Biochemist: The target is a resolvase-like protein from Kribbella: MHVPATPALGFVSMSFVRNTGELLAIRRQLKAFATEHRLQITKVYVEEPGPPSAAFDLLESLLESDGQPLVVPTLHHLAAIGHPLKIRDHLRRCTHEVLIATMPAERTC

The starting binder is a nanobody: QLQLVESGGGLVQAGGSMRLSCAASKNSPQRYYGWHRQAPGKQRELVAKIDRRGIEMADSVKGRFTISRDNTKNTVYLQMNSLKVEDTAVYYCAAIFELFEVIRWGQGTQVTVSS

The predicted pose of the binder on its target:
């Protein structure tokens, strides 16, 4: 039985990552989450400190896609773009769900 | 990925004119464009921007500068007339995702106005 994976994009802000080793762990976390949820993350955008660059490229790719979801380690990473809850809500109105690879025990949002 | 290529800068005498161009490598209906400048020792400031709803110009350049867009060439222009020494700065093209306020900058082009 074959279930095709849904394409997705990932995003990580280095402002919430302490070092390269933690970034590697986060990348594995995103991949494990994607596999479990039948997603295929085709690219993980990593935003370095400073003027937004990866966030611009992410938005261009995401908004050109047909409803691909965005996967992040936590919503705080969206702070590289703007207010995280506002960014999530706006993407959802544009048909792009925001999925969190590390889930709180009590809820998903 | 979007690339922005500025051209047209250089040296000009006060009172003169100059036209800056910014070629965008691709078009998107969700982006708008503008020009900013940064003089030595000063913060970068908006000069002009253009979107579907209109044009915004900095007070210091109103009546002297004009922004326009050629959608067939994906190019934005800044026509600068009656140039003053205080217009001396590096001019940057900017592309902006309107709803997210995320900006991509060009490399910048130097404009030097001599008296």
């Amino acid at each position: 039985m074959h279930v095709p994976a849904t394409p997705a994009l990932g995003f990580v802000s280095m402002s919430f990552v302490r070092n390269t080793g933690e970034l590697l762990a986060i990348r594995r976390q995103l991949k494990a989450f994607a596999t479990e949820h039948r997603l295929q993350i085709t690219k993980v955008y990593v935003e370095e400190p400073g003027p937004p660059s990866a966030a611009f490229d992410l938005l261009e790719s995401l908004l050109e896609s047909d409803g691909q979801p965005l996967v992040v380690p936590t919503l705080h990473h969206l702070a590289a773009i703007g207010h995280p809850l506002k960014i999530r809500d706006h993407l959802r109105r544009c048909t792009h769900e925001v999925l969190i690879a590390t889930m709180p025990a009590e809820r998903t949002c | 990925q979007l690339q922005l290529v500025e051209s047209g800068g250089g040296l000009v005498q006060a009172g003169g004119s100059m036209r800056l161009s910014c070629a965008a490598s691709k078009n998107s209906p969700q982006r708008y464009y503008g020009w900013h400048r940064q003089a030595p020792g000063k913060q970068r400031e908006l000069v002009a921007k253009i979107d579907r709803r209109g044009i915004e110009m900095a007070d210091s350049v109103k009546g002297r500068f004009t922004i326009s867009r050629d959608n067939t060439k994906n190019t934005v222009y800044l026509q600068m007339n009656s140039l003053k020494v205080e217009d001396t700065a590096v001019y940057y093209c900017a592309a902006i995702f309107e709803l997210f306020e995320v900006i991509r900058w060009g490399q910048g082009t130097q404009v030097t106005v001599s008296s």

Where do they meet?

Structural biologist: The binder's CDR3 covers a hydrophobic patch that includes target Phe56, Leu59, Leu63 and Ile87, while CDR1 faces target Glu60 and Glu64. Numbering is sequential along each chain, with no antibody scheme. All structures and effects on binding are computed rather than measured.

Biochemist: I'm deciding whether to order the design that changes binder arginine 104 to phenylalanine. How does it compare with the start?

Structural biologist: It fares worse; predicted binding drops. In CDR3, Arg104 rests on target Phe56, forms a salt bridge with Asp57 and hydrogen bonds to the Ser53 backbone. Phenylalanine can make neither polar contact, which probably explains the loss, though this design's pose is uncertain.

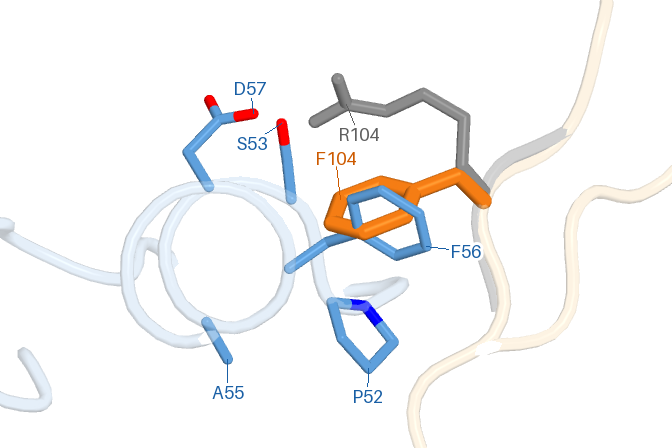
Arginine 104 (gray) to phenylalanine (orange), overlaid on the earlier pose, with target Ser53, Phe56 and Asp57 in blue. Here and below, any dashes link polar atoms that lie close in one sampled model; a bond that most other predictions lack is treated as absent in the text.

Biochemist: If we change binder alanine 95 to tryptophan, does binding suffer?

Structural biologist: Yes, it is expected to suffer. This CDR3 alanine lies against target Phe56. The tryptophan has no reliable placement, but I suspect it crowds a space that suits a methyl group.

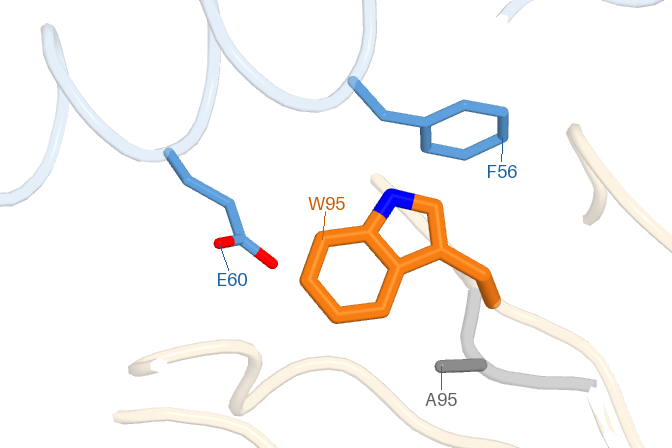
Alanine 95 to tryptophan, with target Phe56 and Glu60.

Biochemist: Would binder phenylalanine 100 to isoleucine hurt?

Structural biologist: Yes, it's predicted to hurt. The CDR3 ring touches target Leu59, Leu63, Ile87, His90 and Leu91. The new contacts are unclear, but isoleucine, though hydrophobic, may be too small to span that surface.

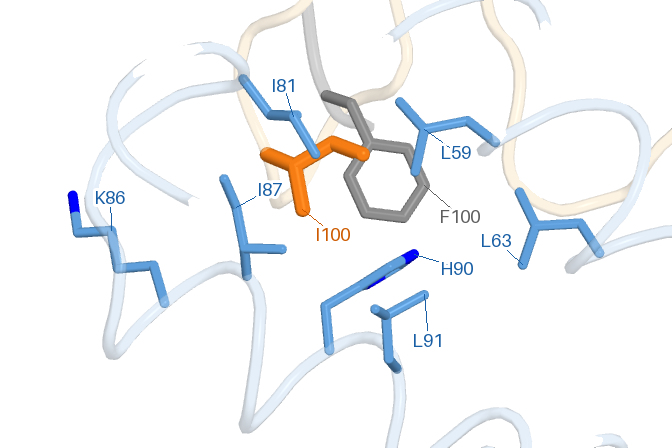
Phenylalanine 100 to isoleucine, with target Leu59, Leu63, Ile87, His90 and Leu91.

Biochemist: Is binding better or worse with binder phenylalanine 97 to serine?

Structural biologist: Worse, the prediction says. Phe97, also in CDR3, nestles among target Phe56, Leu59, Glu60 and Leu63. No dependable pose emerges for serine, which presumably leaves that largely nonpolar surface uncovered.

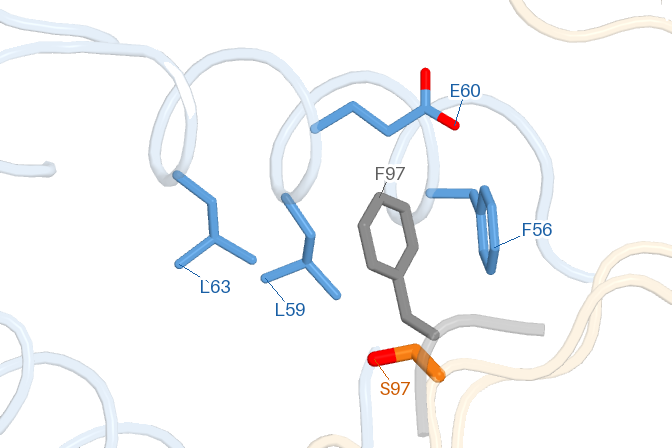
Phenylalanine 97 to serine, with target Phe56, Leu59, Glu60 and Leu63.

Biochemist: Is binding lost with binder lysine 26 to arginine?

Structural biologist: It declines in the prediction. Lys26 in CDR1 forms salt bridges with target Glu60 and Glu64. Arginine keeps the charge and its placement is uncertain, so the contacts don't explain the drop.

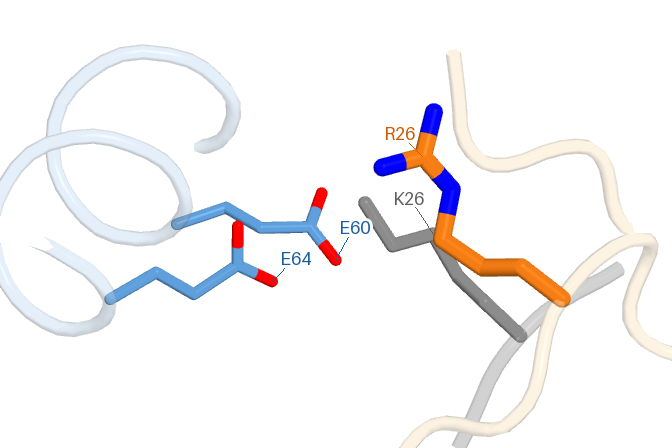
Lysine 26 to arginine, overlaid on the earlier pose, with target Glu60 and Glu64.

Biochemist: Does binder proline 29 to serine damage binding?

Structural biologist: It doesn't; predicted binding improves. Neither residue holds a steady target contact from this CDR1 position, and binder Lys26 stops packing against target Glu60. Removing proline may let the loop settle differently, but the contacts offer no clear reason. This design replaces the start as our reference.

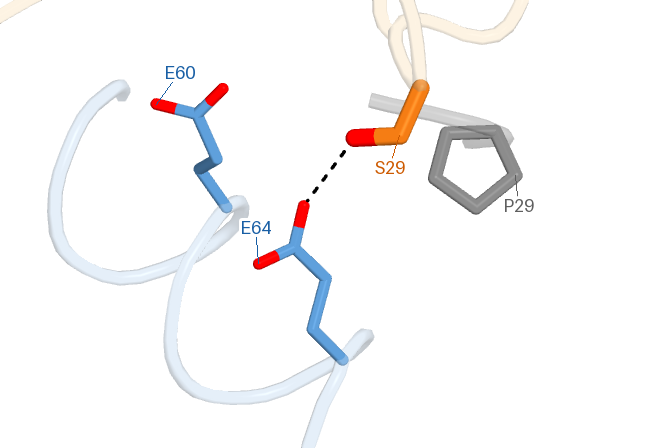
Proline 29 to serine, with the old binder overlaid on the new pose beside target Glu60 and Glu64.

Biochemist: Suppose I order binder arginine 104 to tyrosine. Is it better or worse than the reference?

Structural biologist: Worse; computed binding drops. Tyrosine can hydrogen bond, but like phenylalanine it lacks the charge to pair with target Asp57. That is a plausible cause, although the new pose is unresolved.

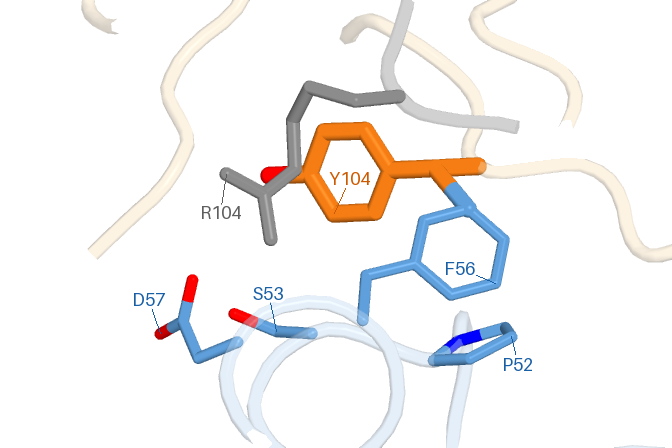
Arginine 104 to tyrosine, with target Ser53, Phe56 and Asp57.

Biochemist: Would binding suffer with binder phenylalanine 100 to serine?

Structural biologist: Yes, the predicted loss is large. In the reference, the ring meets target Leu59, Ile87, His90 and Leu91. Serine can't be placed with confidence, but it gives up both bulk and the hydrophobic character that isoleucine retains.

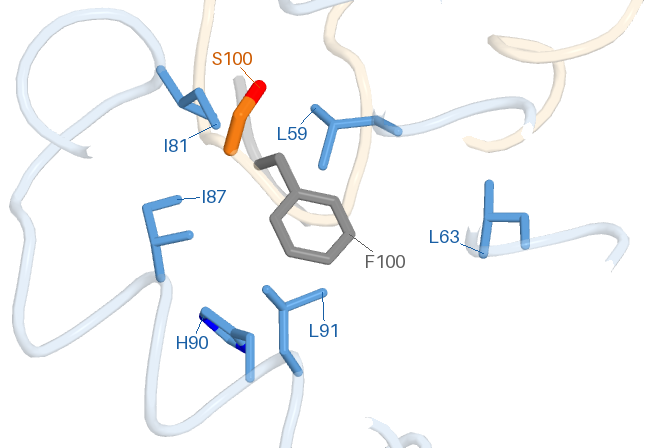
Phenylalanine 100 to serine, with target Leu59, Ile87, His90 and Leu91.

Biochemist: Would binder arginine 53 to glycine hurt?

Structural biologist: No, it's predicted to help. This CDR2 position has no lasting target contact before or after. Elsewhere, binder Ser28 gains a hydrogen bond to target Glu64, so the benefit may be indirect. The edit joins the reference.

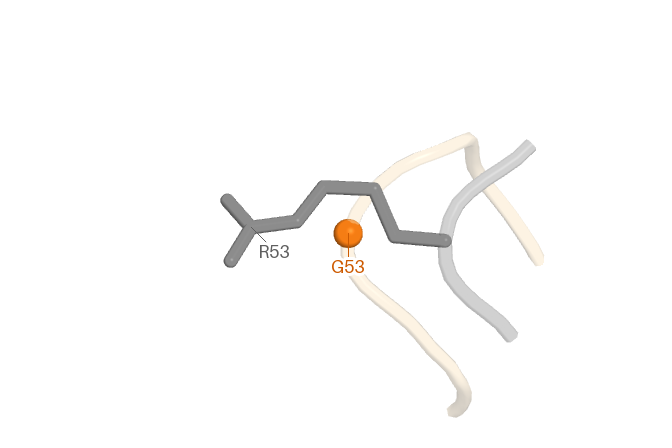
Binder arginine 53 to glycine, with no target residue near enough to draw.

Biochemist: Which way does binding go with binder isoleucine 96 to phenylalanine?

Structural biologist: Up, according to the prediction. Ile96 in CDR3 makes no consistent contact, and phenylalanine only grazes target Phe56. However, binder Glu101 gains a backbone-to-backbone hydrogen bond with target Ile81 and packs against Gly82, suggesting that the ring helps position the loop. This becomes the reference.

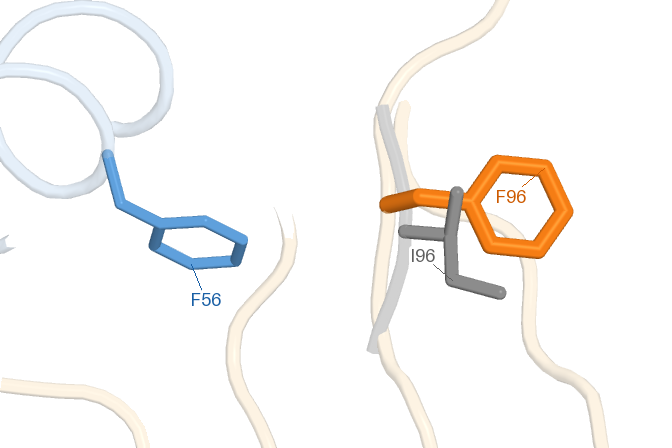
Isoleucine 96 to phenylalanine, with target Phe56.

Biochemist: Is binding lost with binder glutamate 101 to proline?

Structural biologist: No, a gain is predicted. Proline gives up the backbone hydrogen bond and just brushes target Ile81, Gly82 and Ile87. Binder Phe100 trades contact with target Ile81 for Leu63, while binder Gln30 gains packing and a backbone hydrogen bond with target Glu64. Proline may stiffen CDR3 in a useful shape. The edit is carried forward.

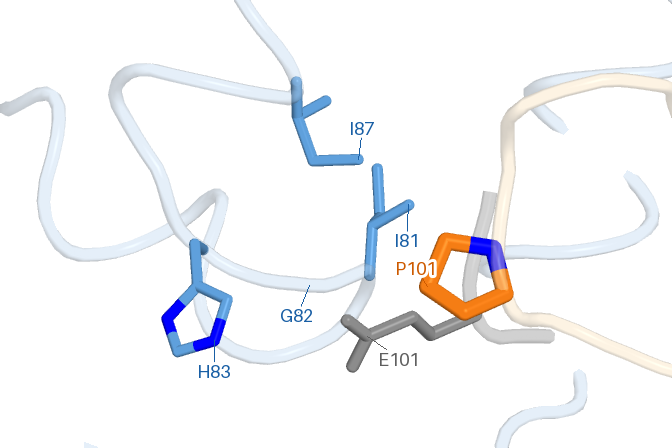
Glutamate 101 to proline, with target Ile81, Gly82, His83 and Ile87.

Biochemist: On this reference, does binder phenylalanine 97 to serine damage binding?

Structural biologist: It does; modelled binding suffers badly. The reference's ring still sits against target Phe56, Leu59, Glu60 and Leu63, and serine again yields no trustworthy pose. The accumulated edits apparently cannot replace that packing.

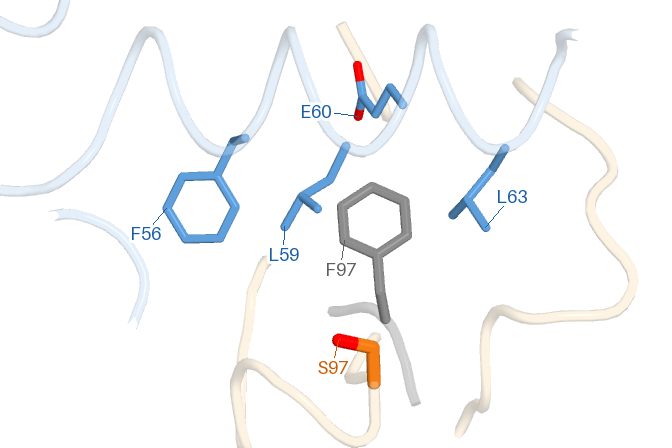
Phenylalanine 97 to serine, beside target Phe56, Leu59, Glu60 and Leu63.

Biochemist: Is binder serine 29 to asparagine better or worse?

Structural biologist: Neither; predicted binding is about the same. By now Ser29 hydrogen bonds to target Glu64 through both backbone and side chain. Asparagine hardly reaches Glu64, and binder Gln30 loses its backbone bond there too, so these bonds seem dispensable. The reference keeps serine.

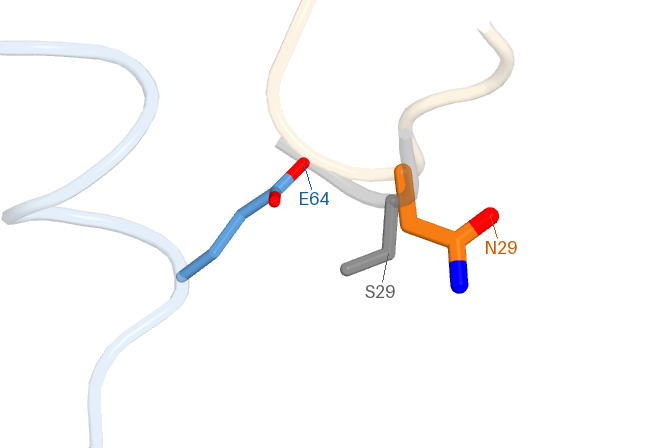
Serine 29 to asparagine, with target Glu64.

Biochemist: If we change binder arginine 104 to aspartate, does binding suffer?

Structural biologist: Yes, it is predicted to fall sharply. Aspartate still touches target Phe56 but loses the Ser53 hydrogen bond and the Asp57 salt bridge, and binder Ala95 comes off target Phe56. Repulsion from Asp57 probably adds to the cost.

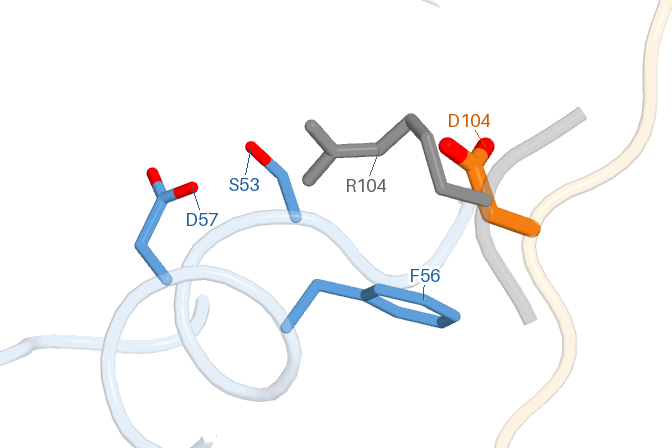
Arginine 104 to aspartate, with target Ser53, Phe56 and Asp57.

Biochemist: Would binder valine 102 to glutamate hurt?

Structural biologist: Yes, it's predicted to hurt a great deal. This CDR3 valine fits between target Pro52, Phe56 and Ile81. The new arrangement is uncertain, but burying a charge among those nonpolar groups is likely to be costly.

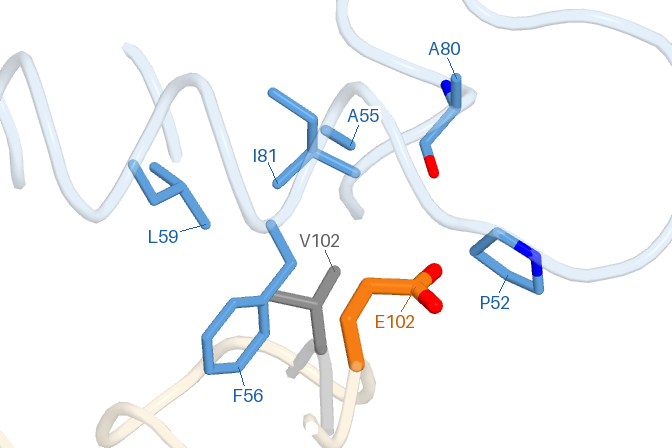
Valine 102 to glutamate, with target Pro52, Phe56 and Ile81.

Biochemist: Does binding get better or worse with binder proline 101 to alanine?

Structural biologist: Worse, by the prediction. Alanine restores the backbone hydrogen bond with target Ile81, and binder Phe100 touches Ile81 again. Glutamate and alanine both make that bond yet trail proline, which suggests that loop shape matters more here.

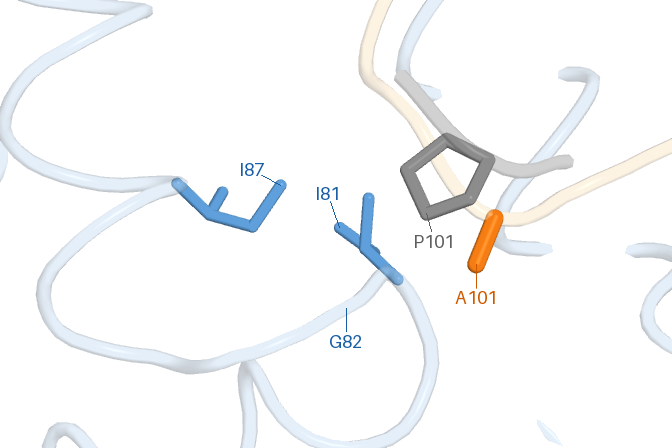
Proline 101 to alanine, with target Ile81, Gly82 and Ile87.

Biochemist: Is binding lost with binder arginine 31 to lysine?

Structural biologist: No, it's expected to be preserved. From CDR1, either side chain contacts target Phe56 and pairs with Glu60. Lysine adds a salt bridge to target Glu64, and binder Lys26 gains one to Glu60, but binder Ser29 and Gln30 lose their backbone bonds to Glu64. These changes may cancel. The reference keeps arginine.

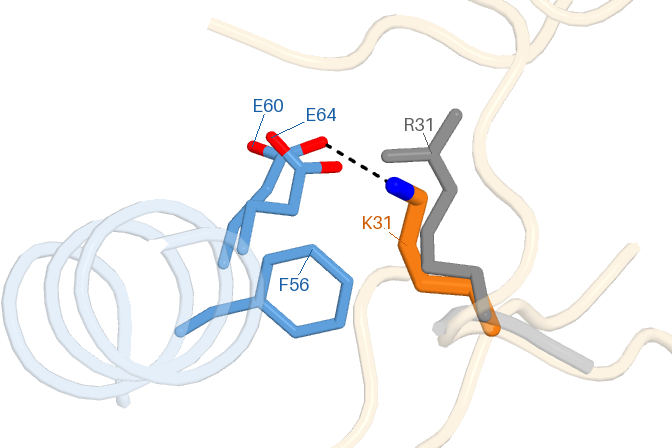
Arginine 31 to lysine, with target Phe56, Glu60 and Glu64.

Biochemist: Which design comes out best overall?

Structural biologist: The one combining proline 29 to serine, arginine 53 to glycine, isoleucine 96 to phenylalanine and glutamate 101 to proline. It is predicted to bind far better than the start, with a confidently modelled interface.

Its sequence is: QLQLVESGGGLVQAGGSMRLSCAASKNSSQRYYGWHRQAPGKQRELVAKIDRGGIEMADSVKGRFTISRDNTKNTVYLQMNSLKVEDTAVYYCAAFFELFPVIRWGQGTQVTVSS

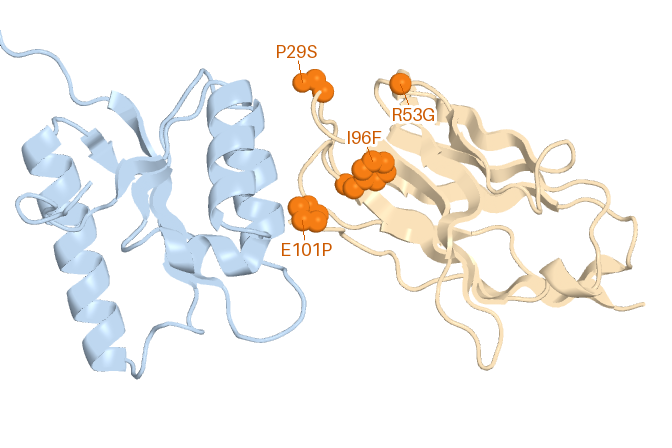
The final complex, with the target pale blue, the binder pale orange and side chains that differ from the start as orange spheres.

Biochemist: So what does this target want from a binder?

Structural biologist: The predictions favor a hydrophobic CDR3 face: phenylalanines at binder positions 97 and 100 over the surface running from target Phe56 to Leu91, a nonpolar residue such as valine at 102, and a small one at 95. Beside it, they favor binder Arg104 paired with target Asp57. Facing target Glu60 and Glu64, binder position 31 accepts arginine or lysine, while 26 does better with lysine.

They also favor binder Gly53, Phe96 and Pro101, which touch the target little or not at all and may act through loop shape, and serine or asparagine over proline at 29. They argue against shrinking the rings at 97 and 100, crowding 95, putting aromatics at 104, or placing an acidic side chain at 102 or 104.